The target here was a PF05853 family protein from *Caballeronia terrestris*, and the binder was a 74-residue minibinder built from four short helices and a C-terminal strand. Everything said below about structure or binding was calculated; none of it was tested at the bench.

Target sequence: MPTAPRTPLLTISHGILQAPLFQLCLGVPWGASSDTESLLQMKRYLPENARWSAFGISRAQFPIVAQSVILGGHVRVGLEDNLYLAKGKLAPGNAALVKRAVSIIESIGAEVATPDEARGILGLPRRNRR
Starting binder sequence: DDEERRVLAFAPPVPDPGRSVLARYRRRLRAARGEDRERLRRFLEEQFGPWIDPDDLLNPPPDIAAYVVNVRRR

Here is the predicted structure of the unmutated complex.
Amino acid sequence: MPTAPRTPLLTISHGILQAPLFQLCLGVPWGASSDTESLLQMKRYLPENARWSAFGISRAQFPIVAQSVILGGHVRVGLEDNLYLAKGKLAPGNAALVKRAVSIIESIGAEVATPDEARGILGLPRRNRR
Amino acid sequence: DDEERRVLAFAPPVPDPGRSVLARYRRRLRAARGEDRERLRRFLEEQFGPWIDPDDLLNPPPDIAAYVVNVRRR
């Protein structure tokens, strides 16, 4: 739900996770801007050792990928938050946005978790494969 | 597409449809009429420039979703 205050948008998972995953939304006109100071300020309000991700709306999507990684967070991207690969260039689908995010993560020296590692990070049960 | 499925398999989808910022603007744009709709279109262009075309917001690519890409710890 959008609000008038500049409070960060947080999403807390229920039931399956052992600890919450906070999702910090940046780049909203009447909310938090997409600059590094805004992200740092939102991070300071999180509990120490919180699991968190950040995401930017529209043009902020890919800059926030880099900023989140640098500050120790996870990344969120997709057509829900941004329709474009670049100024004026509509993304063909979610996979293109995810691929761009992965490219950014790896280019700045980080690594993307495997699906099994992601389950551990998010507190989801592991499943045996057949 | 097998490549697309592989790319998305390690990024679990976010379970919160219809509550995103763009979804709310899309809903507002669809519901607005006359001058209110024109004001909202101008607002979106001013705030996001060519990064949100209201026509694309109304007619987006299929499969609107968001994904978390987890970063491996050091």

In the starting model, the binder's strand, residues 66-69, ran alongside the target's 74-78 strand, with Y67 and V69 pairing backbone to backbone with V77 and V75. Just beyond it, R72 formed salt bridges to the target's E111 and E117. Helix 1 placed V7 and L8 on the target helix carrying A95 and V98, while E3 paired with K99. Helix 3 set F43, Q47 and F48 near the target's P29. W51 covered R59, Y84, A86 and K87, and D56 hydrogen-bonded to the target's Y84.

Each variant was built on the template, meaning the best-predicted design so far. A variant predicted to bind better became the new template; any other was set aside.

The P12T/D63N/N70H variant was predicted to engage the target more strongly than the template did, so all three swaps were carried forward. N70, in the loop after the strand, had hydrogen-bonded to the target's H74 and packed against H74, A118 and I121. H70 gave up that hydrogen bond but kept the packing and added L122, perhaps because its larger aromatic ring suited this mostly nonpolar patch. N63 kept the backbone hydrogen bond to N94, and T12 stayed at the fringe near L122.

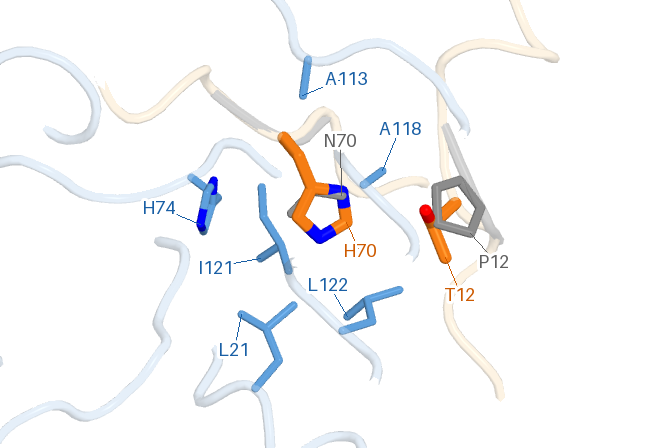
Close-up of N70H and P12T, with the old side chains in gray, the new ones in orange and the target's L21, H74, A113, A118, I121 and L122 in blue. Dashes in these pictures mark polar contacts in a single prediction; the text goes by what most predictions agree on, which may be fewer bonds.

Once W51H/D56W/N63Q was made, the binder was predicted to grip the target more loosely than the template did. W51 had covered R59, A86 and K87; H51 held nothing steadily. W56 likewise lost D56's hydrogen bond to Y84 and its packing on Y84 and L90. Q63 kept the backbone bond to N94 and gained L79. The likeliest reason is the loss of two anchors at once, and the variant cannot say which mattered more.

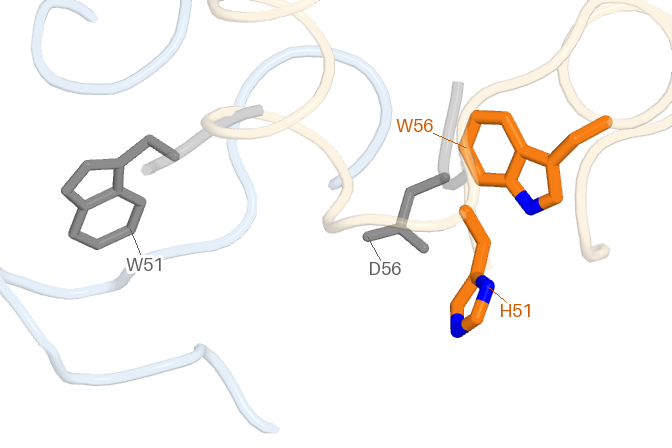
Close-up of W51H and D56W, with the old binder laid onto the new pose and no target residue close enough to be drawn.

With S20T/R26K/P50A/V69K in the binder, the complex was predicted to be far less stable. The model settled on no reliable arrangement, so there were no new contacts to read. In the template, S20 hydrogen-bonded to E80, P50 packed on K87, and R26 sat at the edge near L83. V69 lay against I105 and V112, where lysine's charge would probably be unwelcome among nonpolar neighbors, though any of the four swaps could have contributed.

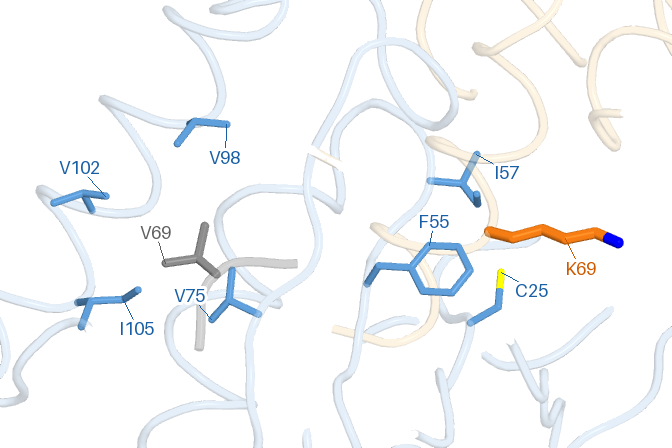
Close-up of V69K, with the variant laid onto the earlier design's pose beside the target's C25, F55, I57, V75, V98, V102 and I105.

Adding L22I/L57F/R72K to the binder was predicted to make binding weaker. Yet the swapped positions looked healthy: I22 still packed on I57 and D81, F57 gained contact with L83, and K72 kept both salt bridges, to E111 and E117, while also touching A113. Elsewhere, F10 lost P115 and W51 lost its backbone hydrogen bond to S58. The contacts at the swapped positions do not explain the drop.

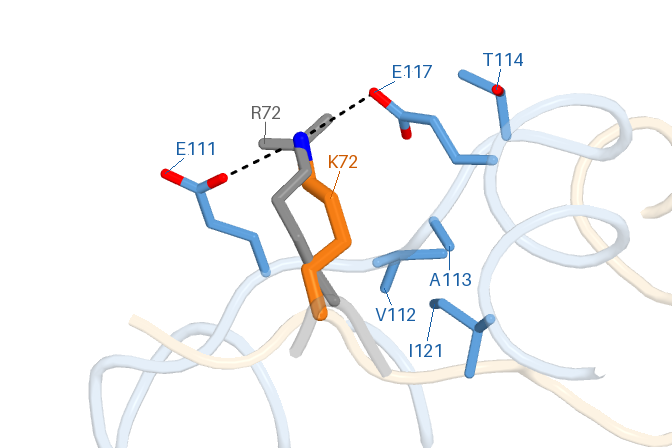
Close-up of R72K, with the target's E111, V112, A113, T114, E117 and I121.

The predicted affinity of the R19K/Q47V/N63W/Y67N variant was far lower than the template's. Y67, in the strand, had packed on N94 and V98. N67 kept the backbone pairing with V77 and gained a hydrogen bond to N94, but of the packing only V98 remained. W63 touched L79 and lost the backbone bond to N94, V47 kept P29 but not W30, and K19 stayed peripheral. Losing the tyrosine's aromatic ring was probably costly, though W63 may share the blame.

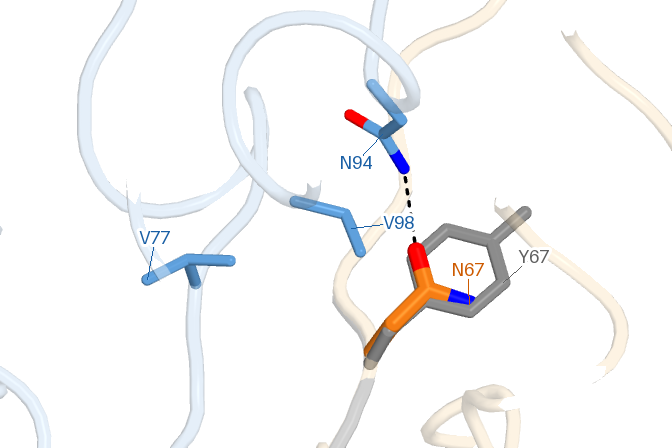
Close-up of Y67N, with the target's V77, N94 and V98.

The P17S/N63S/A65P variant's engagement with the target was predicted to fade badly. A65 had paired backbone to backbone with L79 and E80 at the entrance to the strand. P65 lost that pairing and made only a backbone hydrogen bond to N94, while S63 lost its own bond to the same residue. S17 remained at the fringe near E80. Proline lacks the backbone N-H that such pairing commonly uses, which may account for much of the damage.

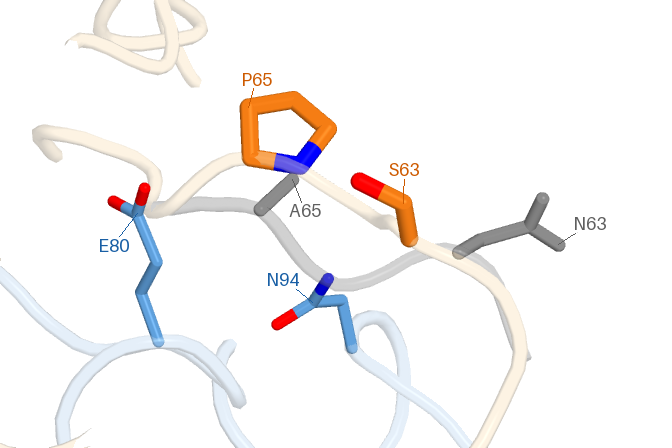
Close-up of A65P and N63S, with the target's E80 and N94.

The F10I/S20R/N63D/R72D variant was predicted to engage the target far less strongly than the template did. Again no dependable pose emerged. F10 had packed on V112, T114 and P115, S20 had bonded to E80, and N63 had held N94 through its backbone. R72 had bridged E111 and E117; putting aspartate there would set negative charge against negative charge, a plausible but unisolated cause.

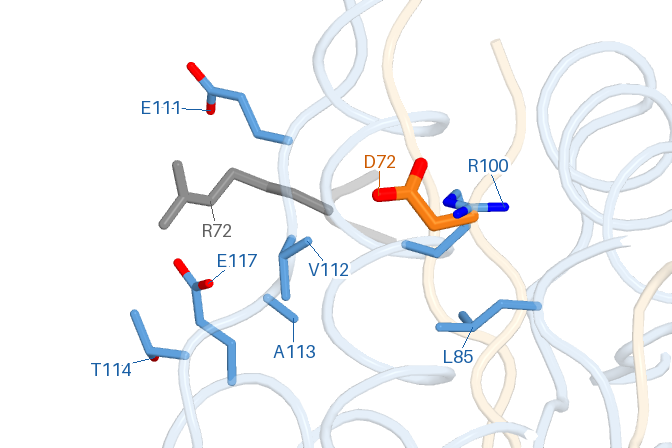
Close-up of R72D, with the variant laid onto the earlier design's pose beside the target's L85, R100, E111, V112, A113, T114 and E117.

Once V21A/D56A/V69L was made, the binder was predicted to grip the target more loosely than the template did. L69 kept its pairing with V75 and reached more of the nonpolar pocket, including V98, A101 and V102. Against that, A21 traded I57 for V28, and A56 lost the hydrogen bond to Y84, leaving only marginal contact there. That lost bond may have outweighed the extra packing, but the swaps were not separated.

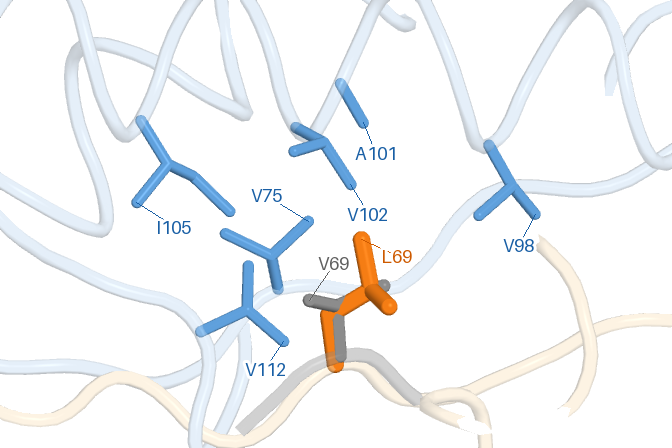
Close-up of V69L, with the target's V75, V98, A101, V102, I105 and V112.

With E4D/F48A/D56A/A65S in the binder, the complex was predicted to be less stable. D4 still packed on A95, and S65 kept its backbone pairing with L79 and E80. F48, however, had covered P29, I57 and S58 from helix 3, and A48 reached none of them. A56 again lacked the hydrogen bond to Y84. Alanine's small side chain probably left helix 3 short of contact.

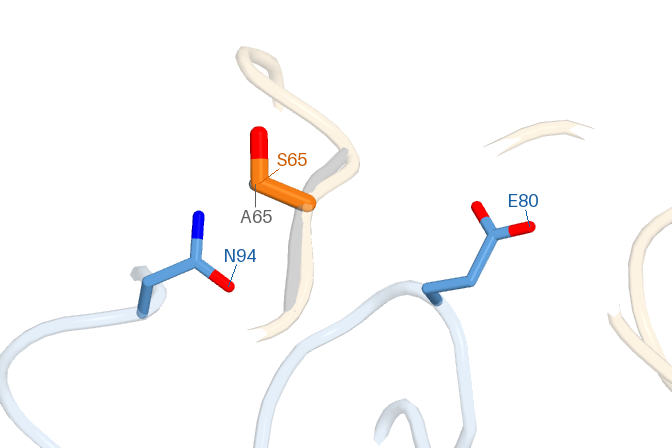
Close-up of A65S, with the target's E80 and N94.

Adding L8N/A11L/R72Y to the binder was predicted to make binding much weaker. L8 had packed on A95 and V98 from helix 1; N8 touched nothing steadily, although L11 did settle on V98. Y72 kept the backbone pairing with E111 and packed on E111, A113 and E117, but both salt bridges were gone. A polar side chain in a nonpolar spot and a lost positive charge are both reasonable suspects.

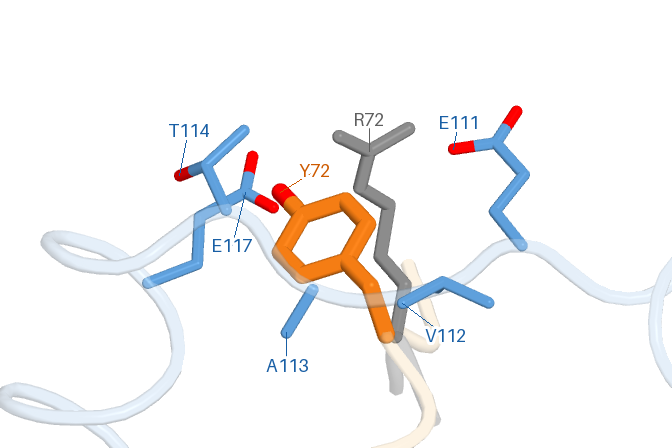
Close-up of R72Y, with the target's E111, V112, A113, T114 and E117.

The predicted affinity of the D53Q/D56N/L57P/I64T variant was far lower than the template's. D53's backbone bond to Y84 and D56's side-chain bond to the same tyrosine both vanished, and P57 lost even L57's marginal contact with L83. T64 kept E80 but not L79, probably because it is smaller and more polar than isoleucine. Several contacts failed together, so none can be singled out.

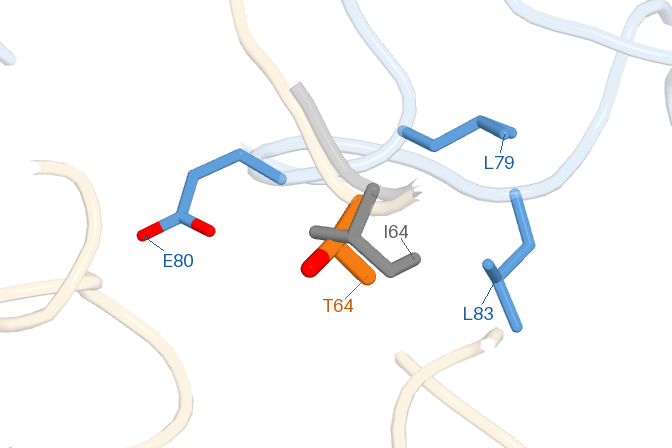
Close-up of I64T, with the target's L79, E80 and L83.

The W51A/D56S/A65S/V68Y variant's engagement with the target was predicted to fade badly. Y68 actually gained ground: V68 had touched only L21, whereas the tyrosine also packed on Q23, S53 and R76 and hydrogen-bonded to Q23. S65 kept its backbone pairing. But A51 retained only R59 of the tryptophan's contacts, and S56 lost the bond to Y84. Losing the broad aromatic surface at 51 probably hurt.

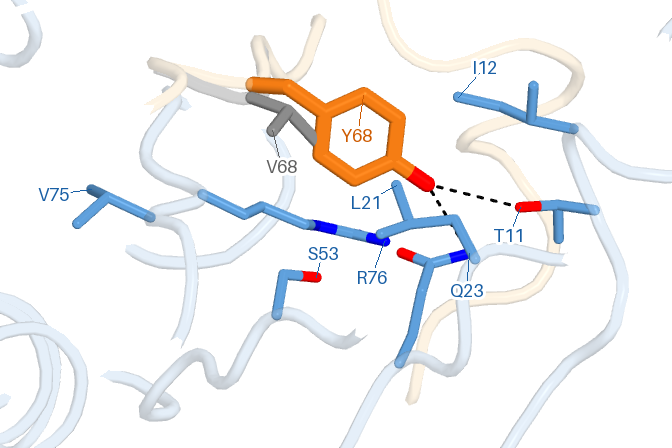
Close-up of V68Y, with the target's T11, I12, L21, Q23, S53, V75 and R76.

The F10V/R28Q/F48Y variant was predicted to engage the target more strongly than the template did, and its three swaps were carried forward. V10 made only marginal contact around V98, V102, V112 and A113, where F10 had packed on V112, T114 and P115. Y48 kept P29 and S58 but lost I57, and residue 28 touched nothing before or after. On contacts alone, the gain is unexplained.

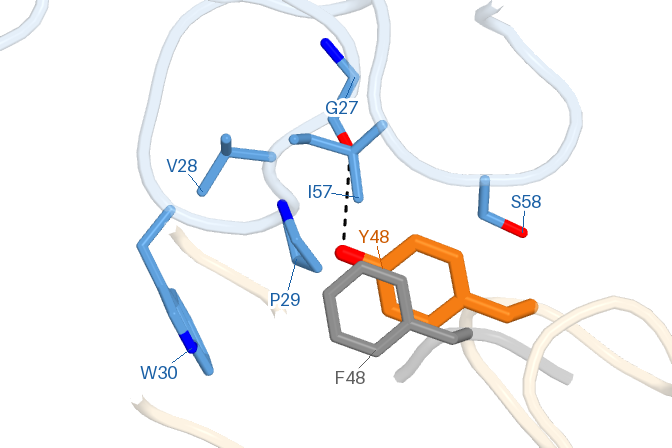
Close-up of F48Y, with the target's G27, V28, P29, W30, I57 and S58.

Once S20G/R41K/P50G/A66S was made, the binder was predicted to grip the target more tightly than the template did, and all four swaps were kept. S66, in the strand, still packed on R76 and gained a hydrogen bond to D81, a sensible use of a small polar group. G20 lost the serine's side-chain bonds but held E80 through its backbone. G50 barely reached K87, and K41, like R41, faced no target residue. Nearby, V21 gained W30 and L22 gained L83.

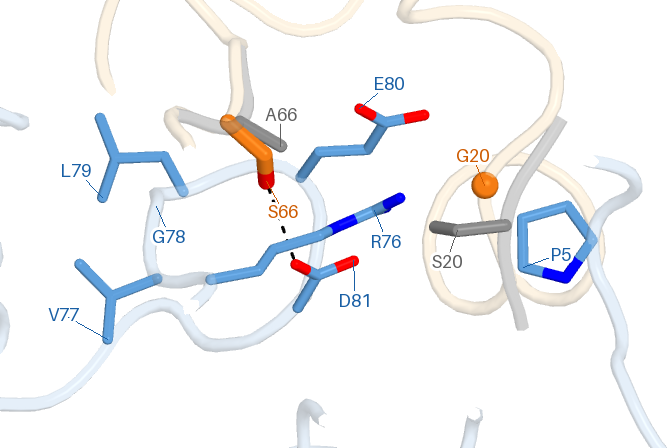
Close-up of A66S and S20G, with the target's P5, R76, V77, G78, L79, E80 and D81.

With D16P/L22W/Y25R/I64L in the binder, the complex was predicted to be far less stable. W22 packed on I57, S58, E80 and D81 and hydrogen-bonded to the backbone of E80 and D81, but lost N82 and L83. R25 dropped the tyrosine's packing on W30, L64 kept L79 but not E80, and P16 lost a marginal contact with E80. G20's backbone bond to E80 also disappeared. Replacing an aromatic side chain beside W30 with a charged one may have contributed.

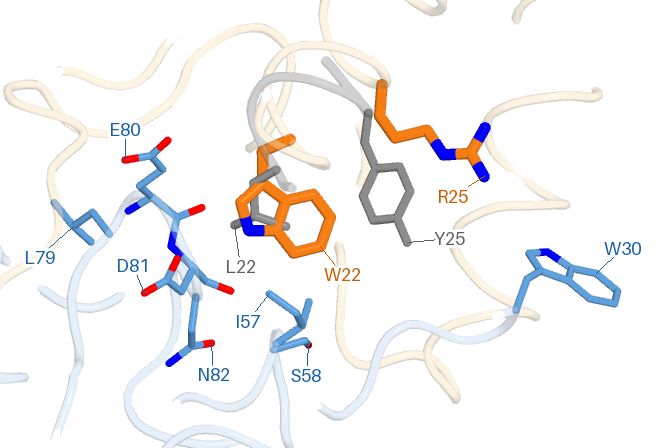
Close-up of L22W and Y25R, with the target's W30, I57, S58, L79, E80, D81 and N82.

Adding L8V/V21M/L57F to the binder was predicted to make binding much weaker. M21 held the same V28, W30 and I57 as before, and F57 gained L83. V8, though, lost N94, A95 and V98, leaving only a marginal touch on P115, and E3's salt bridge with K99 went too. Valine's shorter side chain probably could not replace leucine on the target helix.

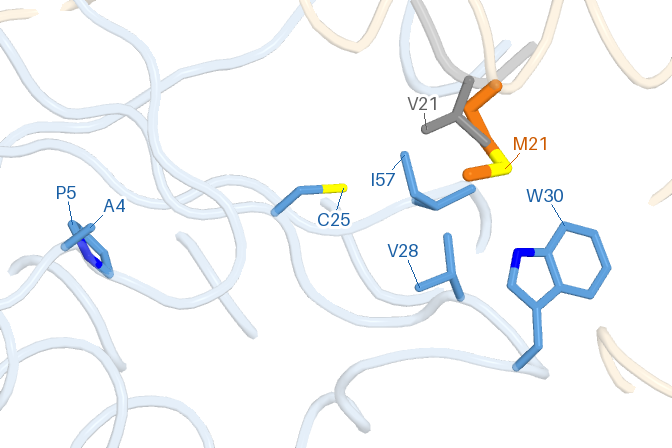
Close-up of V21M, with the target's A4, P5, C25, V28, W30 and I57.

The best design was therefore the template carrying P12T, D63N, N70H, F10V, R28Q, F48Y, S20G, R41K, P50G and A66S. It was predicted to bind far more strongly than the starting design. In its final model, Y48 hydrogen-bonded to the backbone of G27.

Final binder sequence: DDEERRVLAVATPVPDPGRGVLARYRRQLRAARGEDRERLKRFLEEQYGGWIDPDDLLNPPPNIASYVVHVRRR

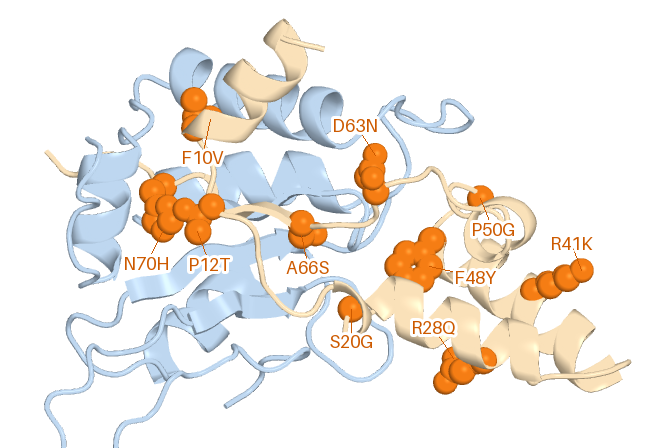
The whole final complex, with the target in pale blue, the binder in pale orange and the side chains that differ from the start as orange spheres.

Taken together, the predictions favored a binder whose strand pairs with the target's 74-78 strand: a compact nonpolar residue at 69, tyrosine at 67, and no proline at 65. Serine suited 66, beside R76 and D81. On helix 1, leucine at 8 looked best for A95 and V98; both asparagine and valine there came with large predicted losses. At 72, arginine fit the acidic pair E111 and E117. Aspartate and tyrosine accompanied large losses, and even lysine, which kept the salt bridges, came with a weaker prediction. Histidine at 70 suited the patch around H74, A118 and I121.

Around Y84, the predictions favored aspartate at 56, since every replacement lost its hydrogen bond, and tryptophan at 51 for its broad contact. An aromatic residue at 48 was preferred to alanine, and glycine was accepted at 20, where threonine and arginine appeared in failed combinations. Because swaps always came in groups, these preferences remain provisional. The safest reading is to protect the strand pairing, the nonpolar helix contact and the matched charges, and not to assume that more contacts mean better binding: leucine at 69 and tyrosine at 68 both added contacts in variants predicted to be weaker.